Antibody Fv design against a DUF721 domain-containing protein from Cytophagales

Target sequence: MRKKYEENARSGERSLKSAITEMLNTYNLKRKYDAANVIASWEKLMGKTIANRTGKIFVKKQVLFVEIQSAPLKHELNMSKSKILDIFKREFGEGVVDEVIFM

Starting Fv, numbered sequentially along each chain: VH: EVQLLESGGGLVQPGGSLRLSCAASGFTDDIPDMSWVRQAPGKGLEWVSSITLLGGRPYYADSVKGRFTISRDNSKNTLYLQMNSLRAEDTAVYYCARDYIYSVLDMLYFAVWGQGTTVTVSS VL: QAVLTQPASLSASPGASASLTCTLRSGSKPVSHTYYWYQQKPGSPPQYLLRYHSESLKQQGSGVPSRFSGSKDASANAGILLISGLQSEDEADYYCMIQQIKYVVFGGGTKLTVL

Structure prediction before any mutation:
Amino acid sequence: MRKKYEENARSGERSLKSAITEMLNTYNLKRKYDAANVIASWEKLMGKTIANRTGKIFVKKQVLFVEIQSAPLKHELNMSKSKILDIFKREFGEGVVDEVIFM
Amino acid sequence: EVQLLESGGGLVQPGGSLRLSCAASGFTDDIPDMSWVRQAPGKGLEWVSSITLLGGRPYYADSVKGRFTISRDNSKNTLYLQMNSLRAEDTAVYYCARDYIYSVLDMLYFAVWGQGTTVTVSS
Amino acid sequence: QAVLTQPASLSASPGASASLTCTLRSGSKPVSHTYYWYQQKPGSPPQYLLRYHSESLKQQGSGVPSRFSGSKDASANAGILLISGLQSEDEADYYCMIQQIKYVVFGGGTKLTVL
């Protein structure tokens, strides 16, 4: 009786742990895919002029970091952050890019 | 120059289905966001659905959610609208439209329009 | 979601000016929008005219005469299309539009008559 209960409890615990692990792996893979998709899409969304003055791009914790190699352009982009974020939300959905930082 | 041509309109009974097509020609390298906009006889413009360039994300007006499906076949430069469970209020001219993206700071929504295809839903 | 309201009709004389309003009633949040304007003549699809967000973020459509211009009336929460020096070919339906994240909203349209 006690041995069956412990085995059933352990089996149930393993199944729950396995389901949680699969959910975390799926979530992490989606995050990596979404970030890669944003980075790969930069030139098509922002245009060639901006892309030609763009250095490093990366995403960390739903923040898009973009190196801009022109101070006047960086200023212009900073003035339009909310518009840029709305376009990104429309193209990629909520929760992929919550903030953008021009470096 | 980009040109858009809609087809697939016709007369259909309520509850029926139609599939609209929009053939695009004169495209270069980009595949822009594309949309369907309708106009009932004597009425104004009503946005129906859009599909985004990069994610292929569909968006629908509340009046058509669950009944209409937008899709595209980039190999054929063709936009589709599958319309199911059609109602009398779906009677309209259906326009295909595309955007231009000059830059993130210079978005032009509904830059090019087709000539439209007529859908009539009547008993 | 937002609603755009336009007067159904407007009349003005040749050579005069017409001011077409597009009043925004937002459902949830105040949002600064770009107002898009389209002209439609009978039997034809709509054509893009211009867009206006601010004096630094505006654009005129290719081939659209300079007598067409955009502005906003912040106190009325409205976009405005101004047509000066009215000509007979300006007689048409005019639609405003805003792009939201999930939705596109058109106004009901204004029929402009040039008498």
């Amino acid at each position: 009786m006690r041995k069956k209960y412990e085995e059933n409890a352990r089996s149930g615990e393993r199944s729950l742990k396995s389901a949680i692990t699969e959910m975390l792996n799926t979530y992490n893979l989606k995050r990596k895919y979404d970030a890669a998709n944003v980075i790969a899409s930069w030139e098509k969304l922002m245009g060639k002029t901006i892309a030609n003055r763009t250095g490093k791009i990366f995403v960390k914790k739903q923040v898009l970091f973009v190196e801009i190699q022109s101070a006047p352009l960086k200023h212009e982009l900073n003035m339009s952050k909310s518009k840029i974020l709305d376009i990104f939300k429309r193209e990629f959905g909520e929760g992929v890019v919550d903030e953008v930082i021009f470096m | 120059e980009v040109q858009l041509l809609e087809s697939g309109g016709g007369l259909v009974q309520p509850g029926g289905s139609l599939r609209l097509s929009c053939a695009a020609s004169g495209f270069t390298d980009d595949i822009p966001d594309m949309s369907w906009v309708r106009q009932a006889p004597g009425k104004g413009l009503e946005w129906v659905s859009s599909i985004t360039l990069l994610g292929g994300r569909p968006y629908y007006a509340d009046s058509v959610k669950g009944r209409f499906t937008i899709s595209r076949d980039n190999s054929k430069n063709t936009l589709y609208l599958q319309m199911n469970s059609l109602r009398a209020e779906d009677t309209a001219v259906y326009y295909c439209a595309r955007d231009y993206i000059y830059s993130v700071l210079d978005m032009l929504y509904f830059a090019v329009w087709g000539q439209g295809t007529t859908v009539t839903v009547s008993s | 979601q937002a609603v755009l309201t336009q007067p159904a009709s407007l009349s003005a004389s040749p050579g005069a000016s017409a001011s077409l309003t597009c009043t925004l009633r937002s459902g949830s949040k105040p949002v600064s929008h770009t107002y898009y304007w389209y002209q439609q003549k009978p039997g034809s699809p709509p054509q893009y005219l211009l867009r206006y967000h601010s004096e630094s973020l505006k654009q005129q459509g290719s081939g659209v005469p300079s007598r067409f211009s955009g502005s906003k009336d912040a106190s009325a929460n409205a976009g405005i299309l101004l047509i000066s020096g009215l000509q007979s070919e300006d007689e048409a339906d005019y639609y405003c539009m805003i792009q939201q994240i999930k939705y596109v909203v058109f106004g009901g349209g204004t029929k402009l008559t040039v008498l």

All structures and binding effects here are inferred by computation rather than observed.

1. The first variant carries heavy T52→Q and M107→T, and the predicted call is sharply reduced binding. In the starting design, which serves as the template, heavy T52 lies against target R90 and E91, and heavy M107 against target I87. The variant cannot be placed reliably, so its contacts offer no explanation, and neither edit is kept.

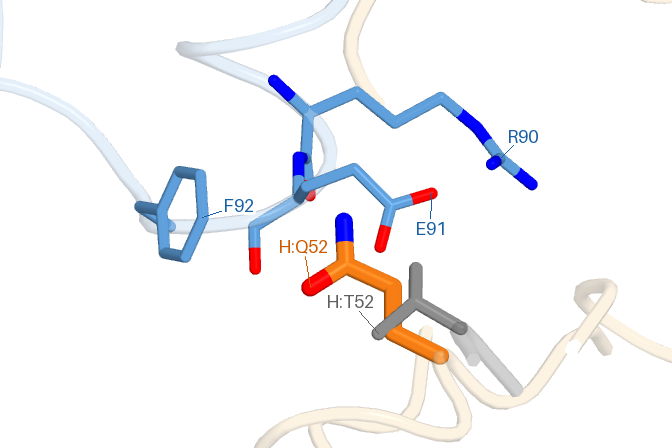
Heavy T52→Q, overlaid on the template's pose near target R90, E91 and F92, with the old side chain gray, the new orange and the target blue. The close-ups each come from a single predicted structure, whose polar contacts are dashed; the text follows the consensus of the predictions, so the two can differ.

2. Owing to heavy T52→Y, G55→N and R57→Y, the modelled complex weakens. In the template, these CDR-H2 positions line target residues R90 to G93. Two tyrosines may be too bulky there, but the variant's placement is too uncertain to tell. The template stands.

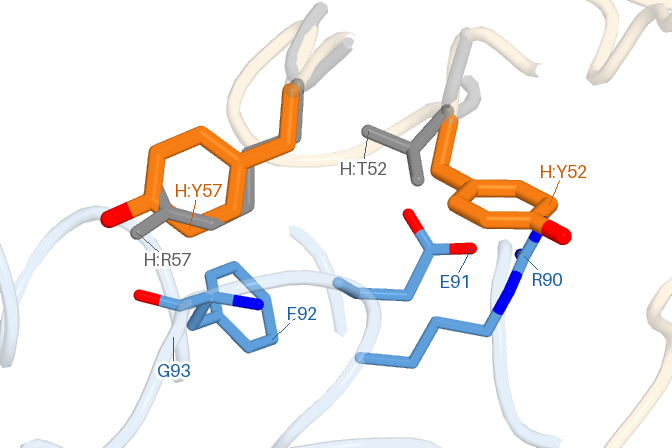
Heavy T52→Y and R57→Y, overlaid on the template's pose beside target R90 to G93.

3. The predicted effect of heavy G55→T and light I101→V on binding is positive. Where glycine only grazes target E91, heavy T55 hydrogen-bonds to its side chain and backbone and rests against target F92. Heavy T52 also gains a hydrogen bond to target E91. Light V101 keeps isoleucine's contacts with target D86, K89 and R90, so the new polar network is the likelier cause. Both edits enter the template.

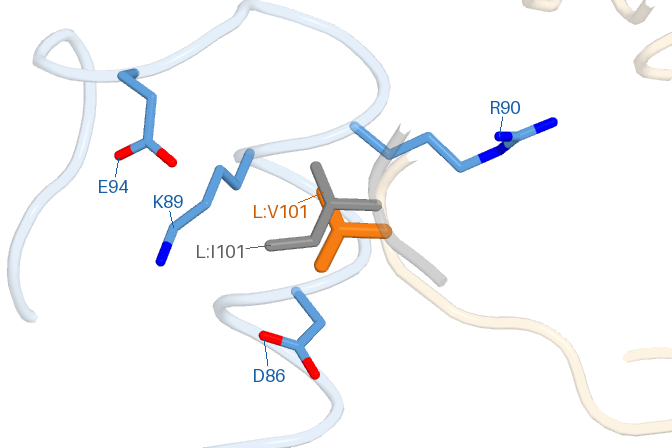
Light I101→V beside target D86, K89 and R90.

4. When it comes to heavy V104→A and light H53→E, predicted binding gets better. Heavy A104 still touches target M46 but gives up valine's backbone hydrogen bond and its contacts with target I84 and I87, while heavy L105 settles against target S80 and I84. Light E53 forms a salt bridge with target K83, where histidine has no lasting contact. Either the charge pair or the repacking could be responsible, and both edits are carried forward.

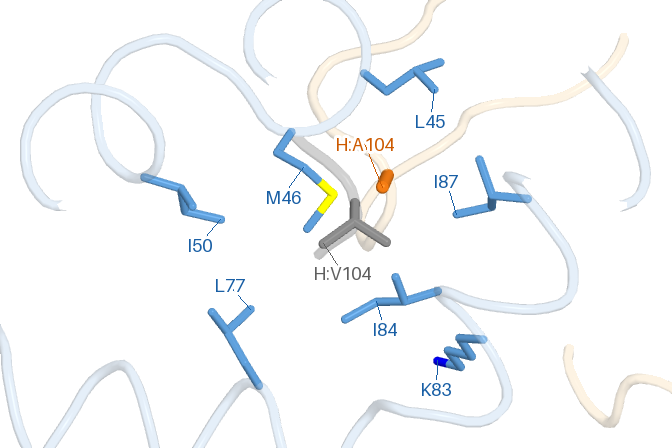
Heavy V104→A among target M46, I84 and I87.

5. For heavy A104→M and light V101→D, the model gives severely impaired binding. No dependable pose emerges. Methionine may crowd the space beside target M46, and aspartate puts a negative charge where valine lies against target D86, but both reasons are conjecture. The edits are discarded.

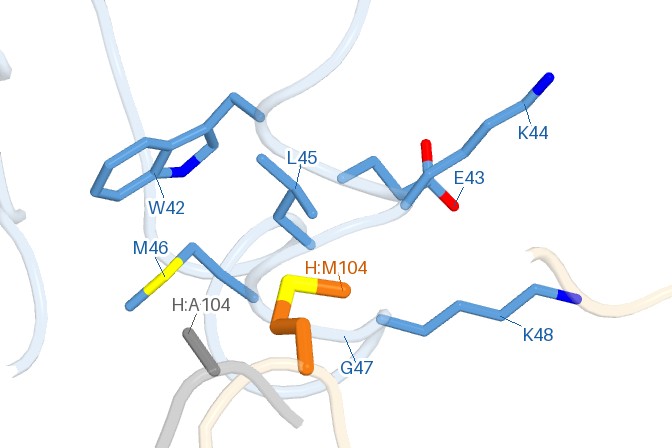
Heavy A104→M, overlaid on the template's pose near target L45, M46 and G47.

6. With heavy I31→T, S50→M and L105→H, the prediction is reduced binding. Heavy T31 loses isoleucine's contact with target K44, and heavy H105 merely brushes target E76 instead of covering S80 and I84. The pose shifts, and heavy A104 leaves target M46. Heavy M50 and D99 now engage target R90, but apparently cannot repay the lost nonpolar packing. The template is unchanged.

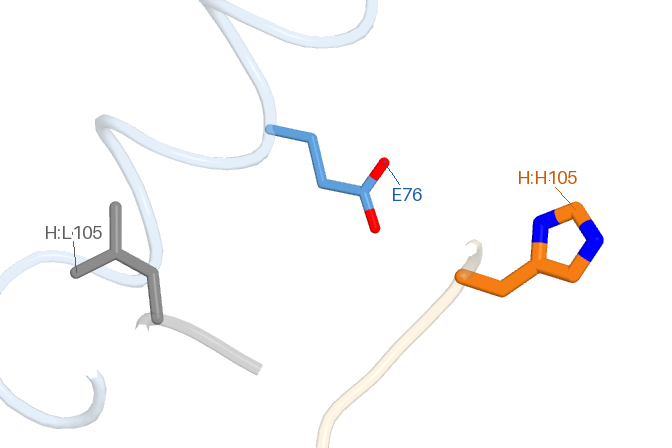
Heavy L105→H near target E76, with the template overlaid on the new pose.

7. Owing to heavy L54→V, D99→E and Y102→R, the complex is predicted to strengthen. Heavy V54 retains leucine's contacts with target K44, L45 and E91 and adds S41. Heavy E99, one methylene longer than aspartate, reaches target R90 to form a salt bridge, while heavy R102 only skims target G47 and K48. Heavy L53 gains contacts with target K44 and E91, although heavy L105 leaves target S80 and I84. No edit is isolated, and all three join the template.

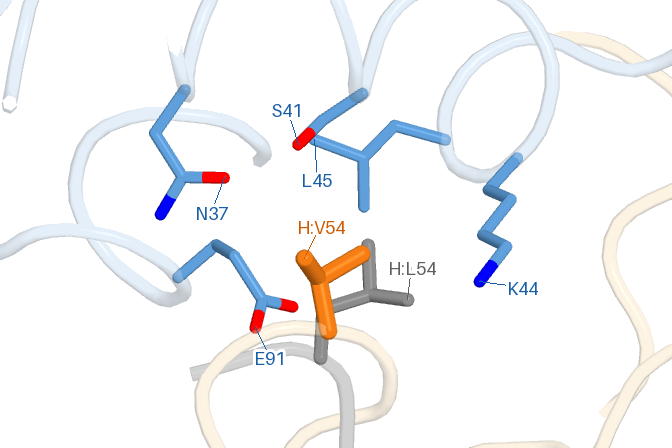
Heavy L54→V beside target S41, K44, L45 and E91.

8. The computed effect of heavy E99→D and light Q99→L is about neutral. The salt bridge from heavy E99 to target R90 disappears, while light position 99 remains at the fringe of that arginine. Either the bridge matters little, or new contacts compensate: light V31 meets target D86, and light V101 gains a backbone hydrogen bond to target R90. Neither edit is adopted.

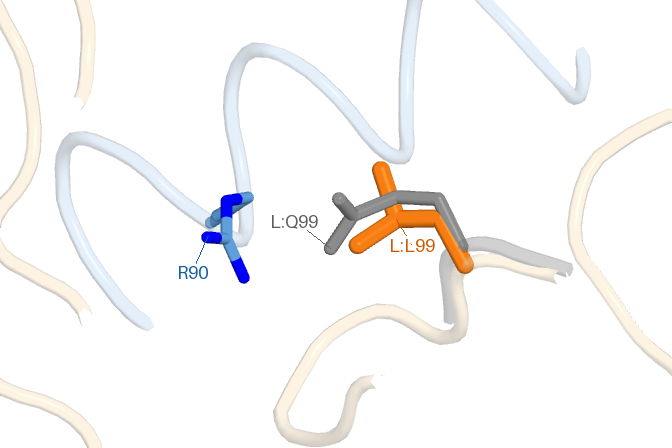
Light Q99→L beside target R90.

9. As for heavy D30→S and light V101→I, predicted binding stays about where it is. Serine loses only a glancing contact with target K44, and isoleucine covers target D86, K89 and R90 as valine does. This supports the inference that heavy T55 accounts for the gain in variant 3. The template is retained.

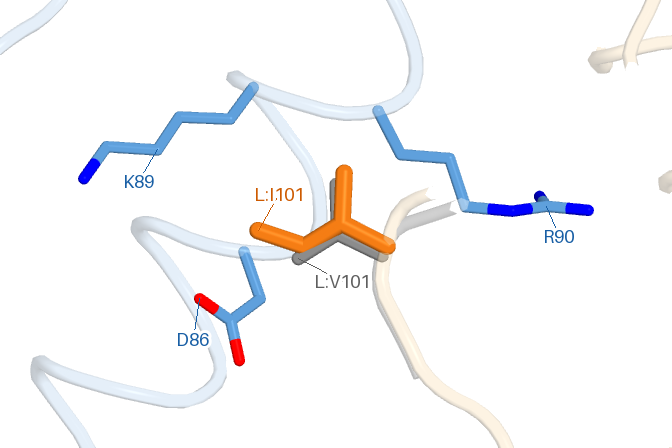
Light V101→I beside target D86, K89 and R90.

10. The model's output for heavy V54→L, heavy T55→A and light E53→K is greatly impaired binding. Heavy L54 matches valine's contacts. Heavy A55, lacking a hydroxyl, loses two hydrogen bonds to target E91, along with the contact to target F92. Light K53 forfeits the salt bridge to target K83 and may repel it. These losses plausibly explain the decline, in unknown shares, and the edits are dropped.

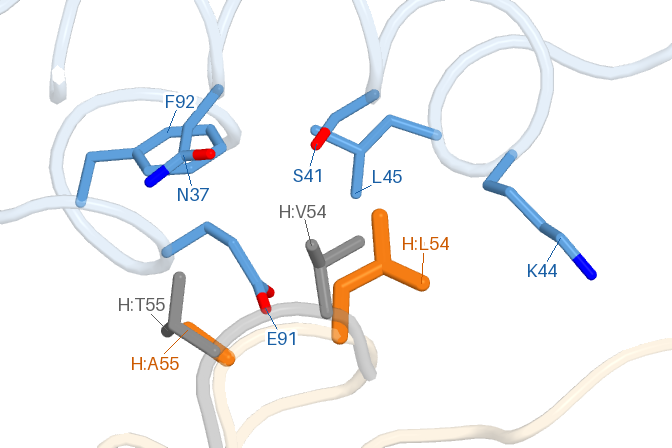
Heavy V54→L and T55→A near target K44, L45, E91 and F92.

11. For heavy D29→F, heavy L53→A and light Q99→L, the predicted call is little change in binding. Heavy position 29 has no stable contact in either form, and light L99, like glutamine, hardly reaches target R90. Heavy A53 loses contact with target K44 but keeps its backbone hydrogen bond to target E91, which may explain the tolerance. The template stays.

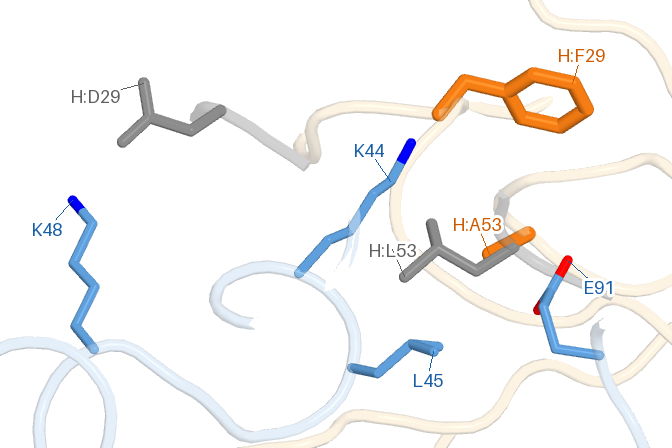
Heavy L53→A and D29→F with target K44, L45, K48 and E91.

12. Owing to heavy D33→I and Y59→T, the modelled complex weakens greatly. Isoleucine cannot replace aspartate's salt bridge to target R90. Threonine, much shorter than tyrosine, neither lies against that arginine nor hydrogen-bonds to its backbone. Removing the negative charge near target E91 seems small compensation, and both edits are rejected.

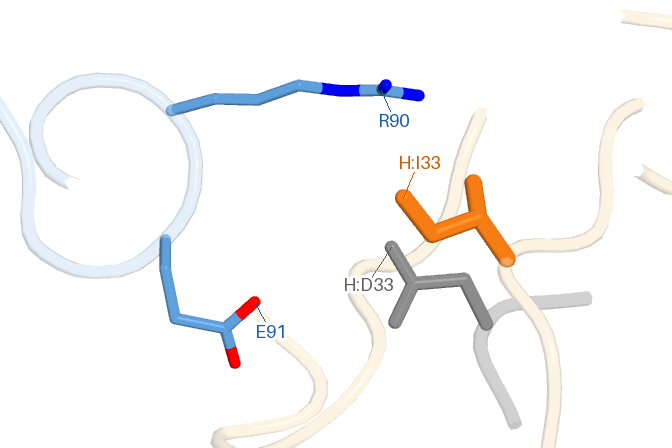
Heavy D33→I beside target R90 and E91.

13. The expected effect of heavy T52→N and E99→Y is strongly negative. Heavy N52 hydrogen-bonds to the backbone of target R90 but loses threonine's packing on it and the hydrogen bond to target E91. Heavy Y99 loses the salt bridge to target R90. Since variant 8 tolerates that loss, suspicion falls on heavy position 52, although tyrosine's bulk could also hurt. The template holds.

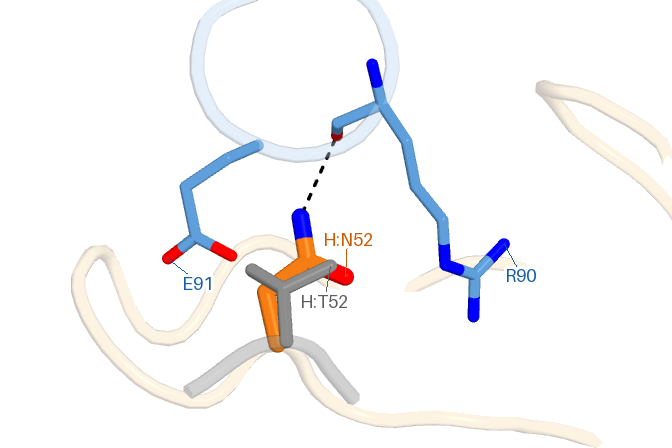
Heavy T52→N beside target R90 and E91.

14. When it comes to heavy I101→K and light L57→D, predicted binding improves. The old side chains scarcely reach target L45 and K83, respectively. Heavy K101 now hydrogen-bonds to the backbone of target K44 and L45, near a helix end, where exposed carbonyls suit a positive charge. Light D57 forms a salt bridge with target K83. Either may contribute, and both are kept.

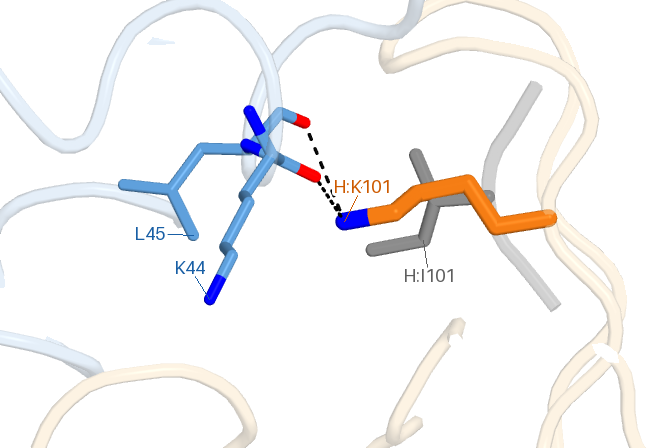
Heavy I101→K beside target K44 and L45.

Variant 14 is the best overall, with predicted binding far better than the starting design's. It carries heavy L54→V, G55→T, D99→E, I101→K, Y102→R and V104→A, and light H53→E, L57→D and I101→V.

Final Fv: VH: EVQLLESGGGLVQPGGSLRLSCAASGFTDDIPDMSWVRQAPGKGLEWVSSITLVTGRPYYADSVKGRFTISRDNSKNTLYLQMNSLRAEDTAVYYCAREYKRSALDMLYFAVWGQGTTVTVSS VL: QAVLTQPASLSASPGASASLTCTLRSGSKPVSHTYYWYQQKPGSPPQYLLRYESESDKQQGSGVPSRFSGSKDASANAGILLISGLQSEDEADYYCMIQQVKYVVFGGGTKLTVL

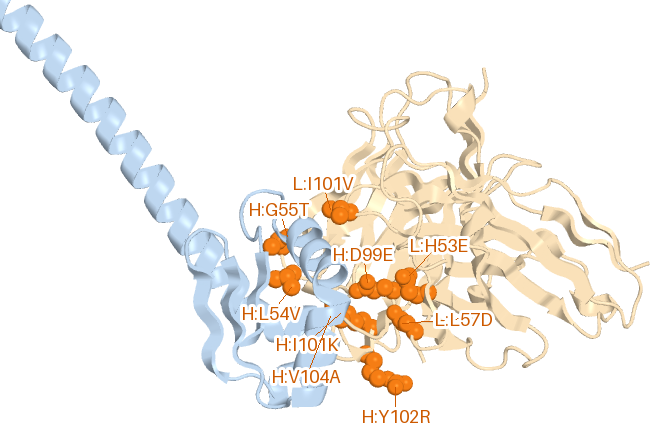
The final complex, with the target pale blue, the binder pale orange and side chains that differ from the start as orange spheres.

The predictions favor a binder centered on target R90 and E91. Heavy D33 and Y59 hold the arginine with an acid and an aromatic ring, while threonines at heavy 52 and 55 offer the glutamate compact hydrogen-bond donors. They also favor acidic side chains at light 53 and 57, near target K83, and lysine at heavy 101 for the backbone of target K44 and L45. Nonpolar residues complete the interface: valine at heavy 54, alanine at heavy 104, leucine and methionine at heavy 105 and 107, and valine or isoleucine at light 101.

Because every variant combines edits, each preference remains an inference. On that basis, the predictions argue against enlarging heavy 52 or 104, stripping target R90 of heavy D33 and Y59, placing a positive charge near target K83, or making heavy 105, heavy 107 or light 101 polar.